# Minibinder replacements against a bacterial thymidylate kinase-like domain-containing protein

Target sequence: MNHISIEGMDGVGKTTTCRLLAERIGYKFIEKPLHYLFDDDGGIENYQTIARKVNSNPNRDFTSMFYALGSIYMYGMFQGEDIVTDRHLASNYAWSGTEHNKDVYDLAVKKLGAPRLTVILYSPTDVIVKRLIGRNKDDKDIERAKQSERIYSRMIEFCKAYHFPYVVIDTSKMNPEQTVDAILEELEKHD

Starting binder: QVTFEYRPGDVVVDEAKSDELYDLAYQIRAVRRNGNGSPAARAEEARLRRRFDAVQAELQRLRRQ

All structures and binding outcomes here are computed predictions, not laboratory measurements.

## Y6->P + Q60->N

Is the Y6->P + Q60->N mutant predicted to bind more tightly than the starting design, our first baseline?

No; predicted binding is far weaker, and no reliable pose emerges. In the baseline, loop residue Y6 rests against target Y122, Y152, S153 and I156 and hydrogen-bonds to E149, while Q60 in helix 2 hydrogen-bonds to target D126. Proline lacks the aromatic ring and hydroxyl, and the shorter asparagine may not reach its partner. Either loss could be responsible.

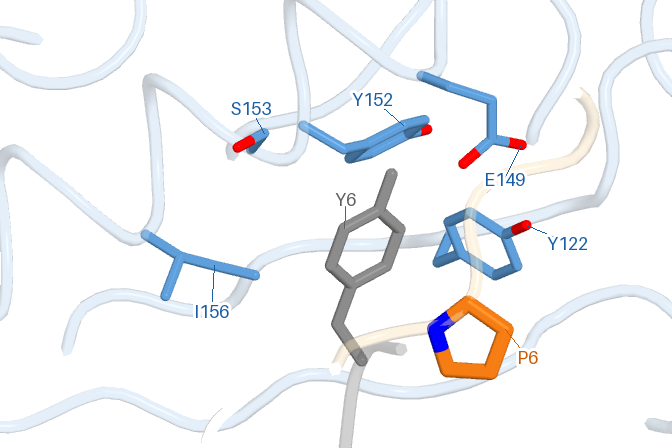
Y6->P overlaid on the baseline pose near target Y122, E149 and Y152, with the old side chain gray, the new one orange and target residues blue. Only one of the repeated predictions is pictured each time, with dashes for its possible hydrogen bonds; a bond that most other predictions lack is treated as absent in the text.

## V2->A + Q56->D

In which direction does predicted binding move for V2->A + Q56->D?

Sharply downward, leaving the placement uncertain. Binder V2, in the N-terminal loop, leans on target M174, and alanine offers less nonpolar surface. Q56 in helix 2 touches and hydrogen-bonds to target D126, so an aspartate there probably trades a hydrogen bond for repulsion between acids.

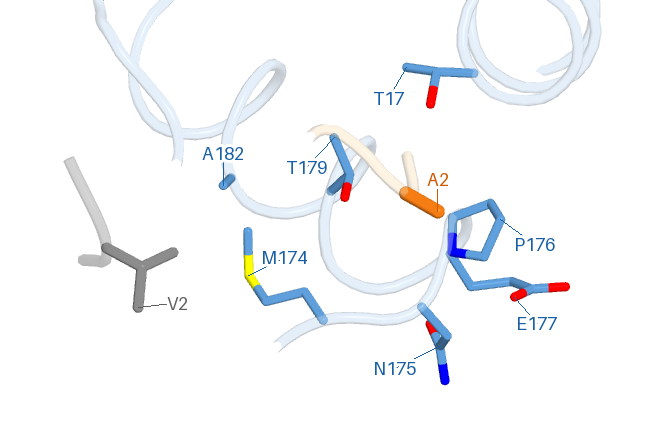
V2->A overlaid on the baseline pose, with target M174, T179 and A182.

## F4->H + R32->A

Going by the predictions, should F4->H + R32->A enter affinity maturation?

It is optional; binding seems about the same, and the baseline stays. The binder's loop residue F4 lies against target Y122, V168 and D170, pairing its backbone with V168. In a shifted pose, H4 instead meets V167 and hydrogen-bonds to E186. In helix 1, A32 touches target K137 but gives up the arginine's hydrogen bonds to the I133 and G134 backbone. Binder R49 picks up the bond to I133, so new contacts may offset the old.

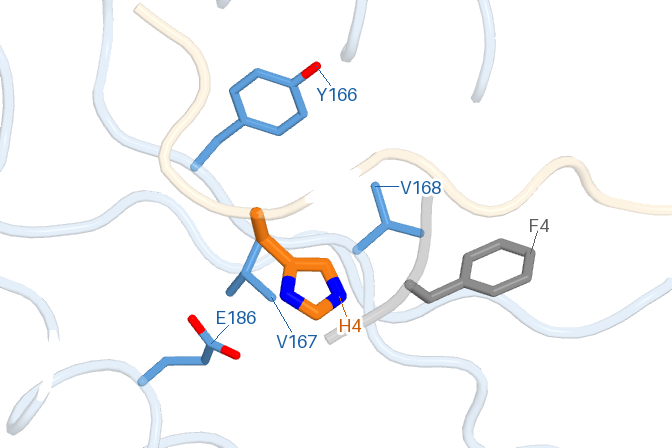
F4->H with the old binder overlaid on the new pose, near target V167, V168 and E186.

## R29->M + R63->K

How is R29->M + R63->K expected to alter recognition of the target?

Predicted recognition worsens greatly, with no dependable pose. From helix 1, R29 forms salt bridges with target D139 and D141 and hydrogen-bonds to the backbone of L132, N136 and D138. Uncharged methionine cannot reproduce that network, making it the likelier cause. Lysine keeps the charge of R63, though it could still disturb this helix 2 residue's salt bridge with target D126.

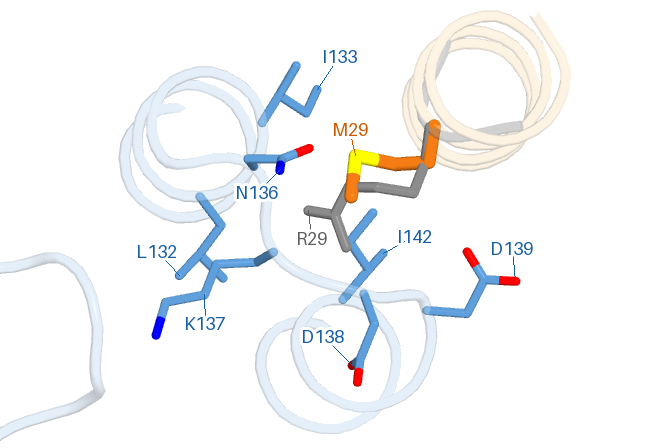
R29->M beside target L132, N136, D138 and D139.

## L21->I + A25->K

Is L21->I + A25->K modelled as a stronger binder than the baseline, or a weaker one?

A much weaker one, which cannot be placed with confidence. Both positions lie in helix 1, where L21 rests on target D126 and A25 grazes target V129, I133 and I142. A long, charged lysine probably fits poorly against that nonpolar patch, and isoleucine's branch near the backbone may also upset the fit.

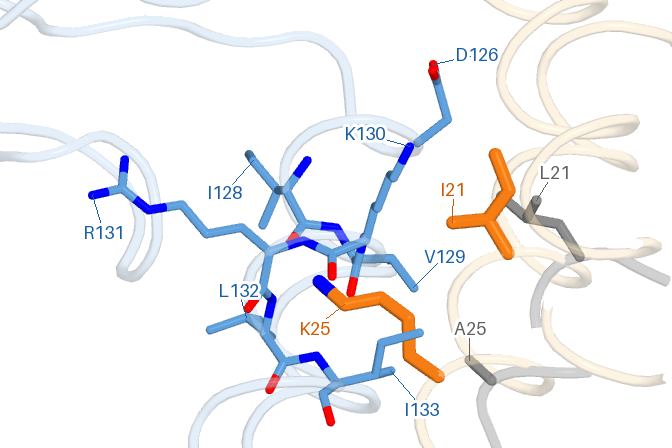
L21->I + A25->K overlaid on the baseline pose, with target D126, V129 and I133.

## V2->Y + L21->Y

Does V2->Y + L21->Y tighten predicted binding?

No; it is far weaker, and the pose is unresolved. Tyrosine brings a bulky ring to two aliphatic contacts: binder V2 on target M174 and binder L21 on target D126. Crowding is plausible at either site, but this pair cannot show which.

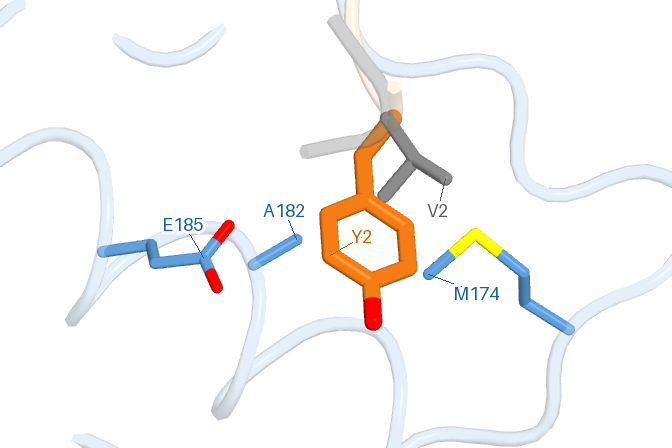
V2->Y near target M174, A182 and E185.

## Y6->K + Y26->N

Which way does computed binding go with Y6->K + Y26->N?

Downward: it deteriorates, and the pose shifts. Binder K6 finds no lasting partner, abandoning the tyrosine's site among target Y122, Y152 and I156. In helix 1, Y26 lies against target D139 and I142 and hydrogen-bonds to E143, whereas N26 only brushes I142. A new salt bridge from binder D19 to target K146 apparently does not make up for the two rings.

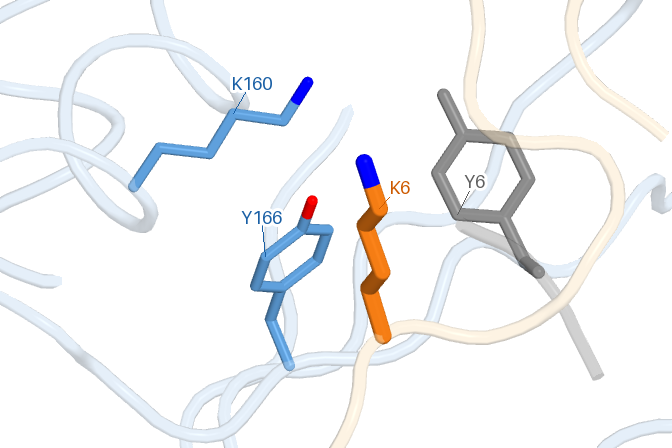
Y6->K with the old binder overlaid on the new pose, near target K160 and Y166.

## T3->V + Y22->F

Do the predictions support taking T3->V + Y22->F into affinity maturation?

Yes; it seems to boost binding greatly, and this mutant becomes the baseline. In helix 1, F22 keeps the tyrosine's contacts with target T125, V129 and K146 and adds I142 and A145. Removing the hydroxyl may let the ring settle into this largely nonpolar site. In the loop, V3 only skims target V168 and I169, where threonine rests on V167 and E186. The contacts point toward F22, but neither replacement is tested alone.

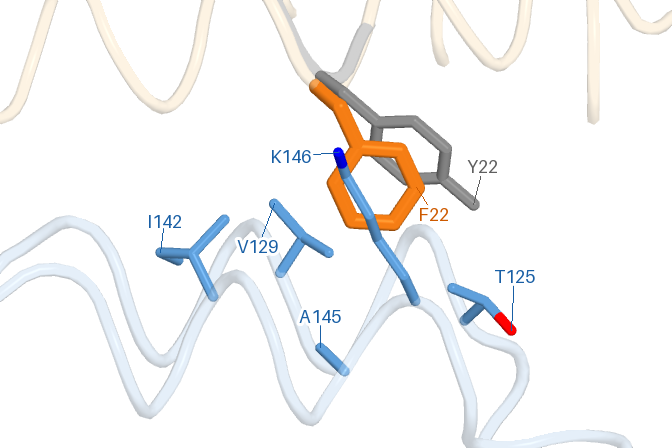
Y22->F among target T125, V129, I142, A145 and K146.

## F4->R + Y26->N

What does F4->R + Y26->N do to modelled recognition of the target?

It is essentially unchanged, so the baseline stands. Binder R4 leaves the phenylalanine's site for a salt bridge with target E186, though it also approaches the like-charged K189. Binder Q1 and V3 gain backbone hydrogen bonds to target D170 and V168, which may compensate. N26 again barely reaches target I142, so Y26 appears dispensable in this setting, hinting that Y6 matters more in the earlier Y6->K + Y26->N mutant.

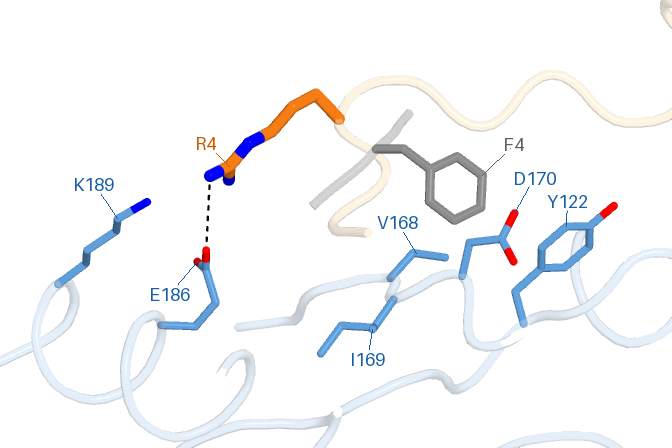
F4->R with target Y122, V168, E186 and K189.

## P8->N + R49->L

Which better describes P8->N + R49->L in the predictions, a stronger binder or a weaker one?

A far weaker one, in a shifted pose. The loop's P8 touches target S153, while N8 holds no steady contact. In helix 2, L49 scarcely reaches target I133, on which the arginine rests. Binder F4 also loses its backbone pairing with target V168 and its contact with D170, suggesting that the rigid proline helps position the loop.

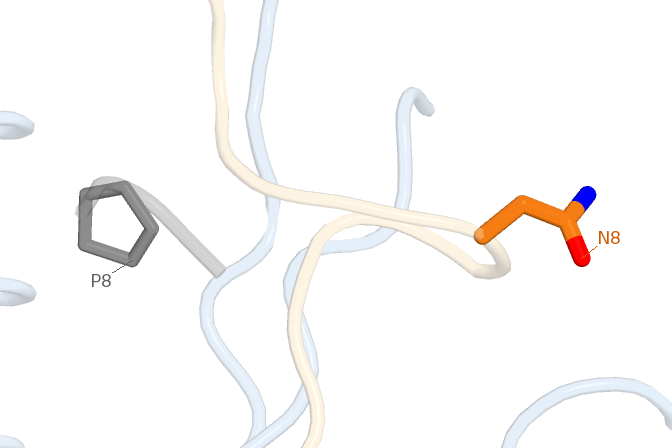
P8->N with the old binder overlaid on the new pose and no target residue near enough to draw.

## V11->K + R29->H

Is V11->K + R29->H expected to bind more tightly than the baseline?

No; predicted binding is much weaker. Binder H29 still lies along the target loop and hydrogen-bonds to D139 and the N136 backbone, but the salt bridges to D139 and D141 are gone. Histidine is shorter and mostly neutral, so this result, like the methionine one, fits a need for arginine's charge and reach. The loop replacement K11 loses valine's faint contact with target E149 and may contribute too.

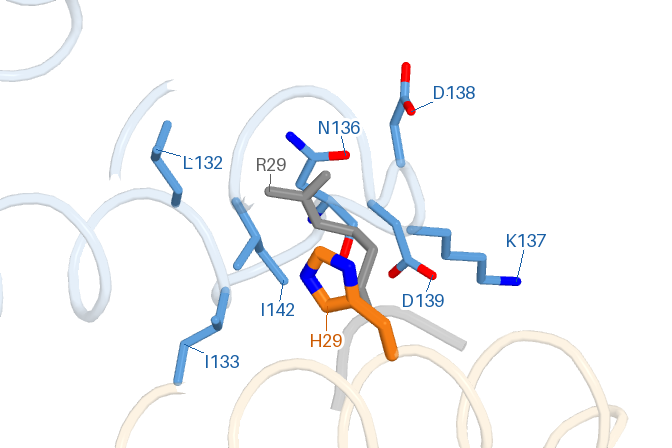
R29->H beside target N136, K137, D138 and D139.

## F4->L + F52->A

What is the direction of any predicted binding change for F4->L + F52->A?

Steeply downward. In helix 2, F52 covers target V129 and K130, whereas A52 merely grazes I133. Binder L4 touches target V167 and V168 but loses the backbone pairing, and binder Y6 loses a hydrogen bond to target E149. Since other mutants tolerate losing F4, the missing F52 ring is the stronger suspect, although leucine offers no polar bond of the kind H4 and R4 make.

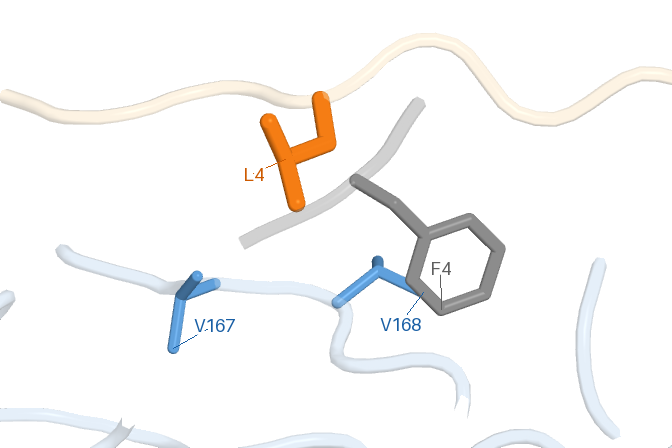
F4->L with the old binder overlaid on the new pose, near target V167 and V168.

## D10->R + R49->W

On computed evidence, does D10->R + R49->W belong in affinity maturation?

Yes; it seems to improve binding, and both replacements join the baseline. Binder W49 extends the arginine's contact with target I133 to K130, plausibly because its broad ring covers the nonpolar parts of both side chains. Binder A25 and R29 also gain contact with I133. Loop position 10 has no steady target contact before or after, though its charge reversal could act indirectly.

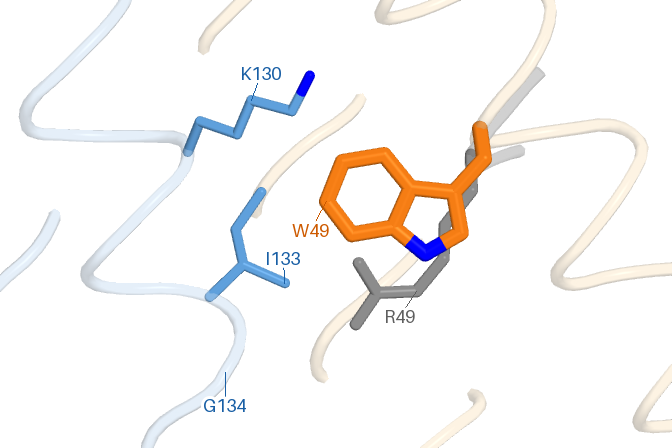
R49->W against target K130, I133 and G134.

## V2->P + D14->S

How does V2->P + D14->S change predicted recognition?

It worsens severely, and no trustworthy pose remains. In this baseline, binder V2 touches target M174 and pairs its backbone with D170. Proline has no backbone NH and restricts the chain's shape, which could break that pairing. Binder D14 makes no lasting target contact, so any effect of serine would probably come through the binder's own loop.

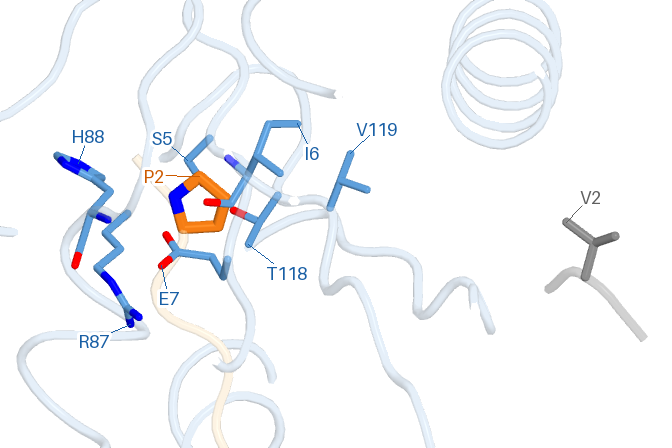
V2->P overlaid on the baseline pose, with target S5, I6, E7 and R87.

## K17->L + L21->V

Does K17->L + L21->V come out as a stronger or a weaker predicted binder?

A much weaker one, without a credible pose. Both positions are in helix 1, where K17 has no steady target partner and L21 rests on target D126. Valine is shorter than leucine and less suited to a helix. Isoleucine, tyrosine and valine all accompany large drops here, suggesting that leucine's shape matters, although each comes with another replacement.

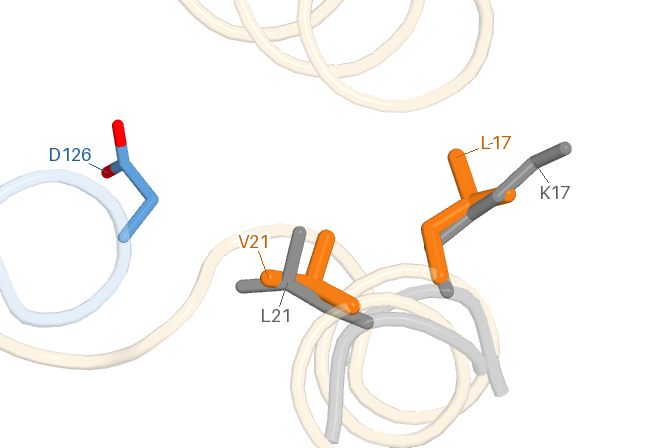
K17->L + L21->V overlaid on the baseline pose, near target D126.

## G9->L + R51->Q

Does the G9->L + R51->Q mutant bind more tightly in the model?

No; predicted binding is weaker. Binder L9 gains a contact with target Y122, but F4 loses its own, and V2 lets go of target D170 and M174. Leucine may displace its neighbours or distort a loop that relies on glycine's flexibility. Position 51 in helix 2 has no steady target contact with either side chain.

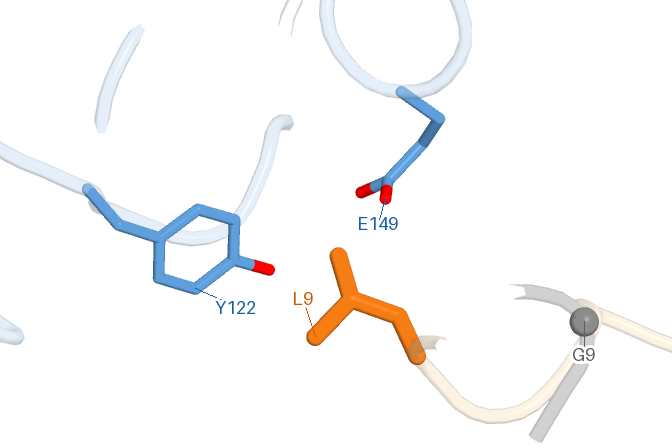
G9->L with the old binder overlaid on the new pose, near target Y122 and E149.

## The resulting design

The best design carries T3->V + D10->R + Y22->F + R49->W. It is predicted to bind far better than the start, with a confidently modelled interface.

Final binder: QVVFEYRPGRVVVDEAKSDELFDLAYQIRAVRRNGNGSPAARAEEARLWRRFDAVQAELQRLRRQ

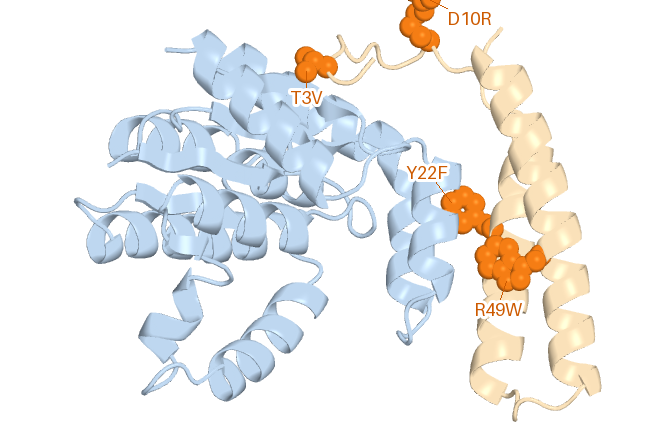
The whole final complex, with the target pale blue, the binder pale orange and the side chains that differ from the start as orange spheres.

## What this target wants from a binder

The predictions favor nonpolar cover for target V129, I133, I142 and the stem of K130, supplied by binder F22, W49 and F52, with a small A25 between. They also favor polar partners for the target's acids: binder R29 for D139 and D141, and Q56, Q60 and R63 around D126, where L21 also rests. In the binder's loop, the favored arrangement keeps Y6 against target Y122, Y152 and I156, backbone pairing with target V168 and D170, and V2, P8 and G9 in place. Binder positions 4, 26 and 32 appear more forgiving when other contacts compensate.

Because every mutant pairs two replacements, these preferences are inferences. They argue against losing the ring at binder position 6 or 52, replacing R29 or L21, putting a long charged side chain at 25, adding an acid opposite target D126, or introducing proline at binder position 2 or 6.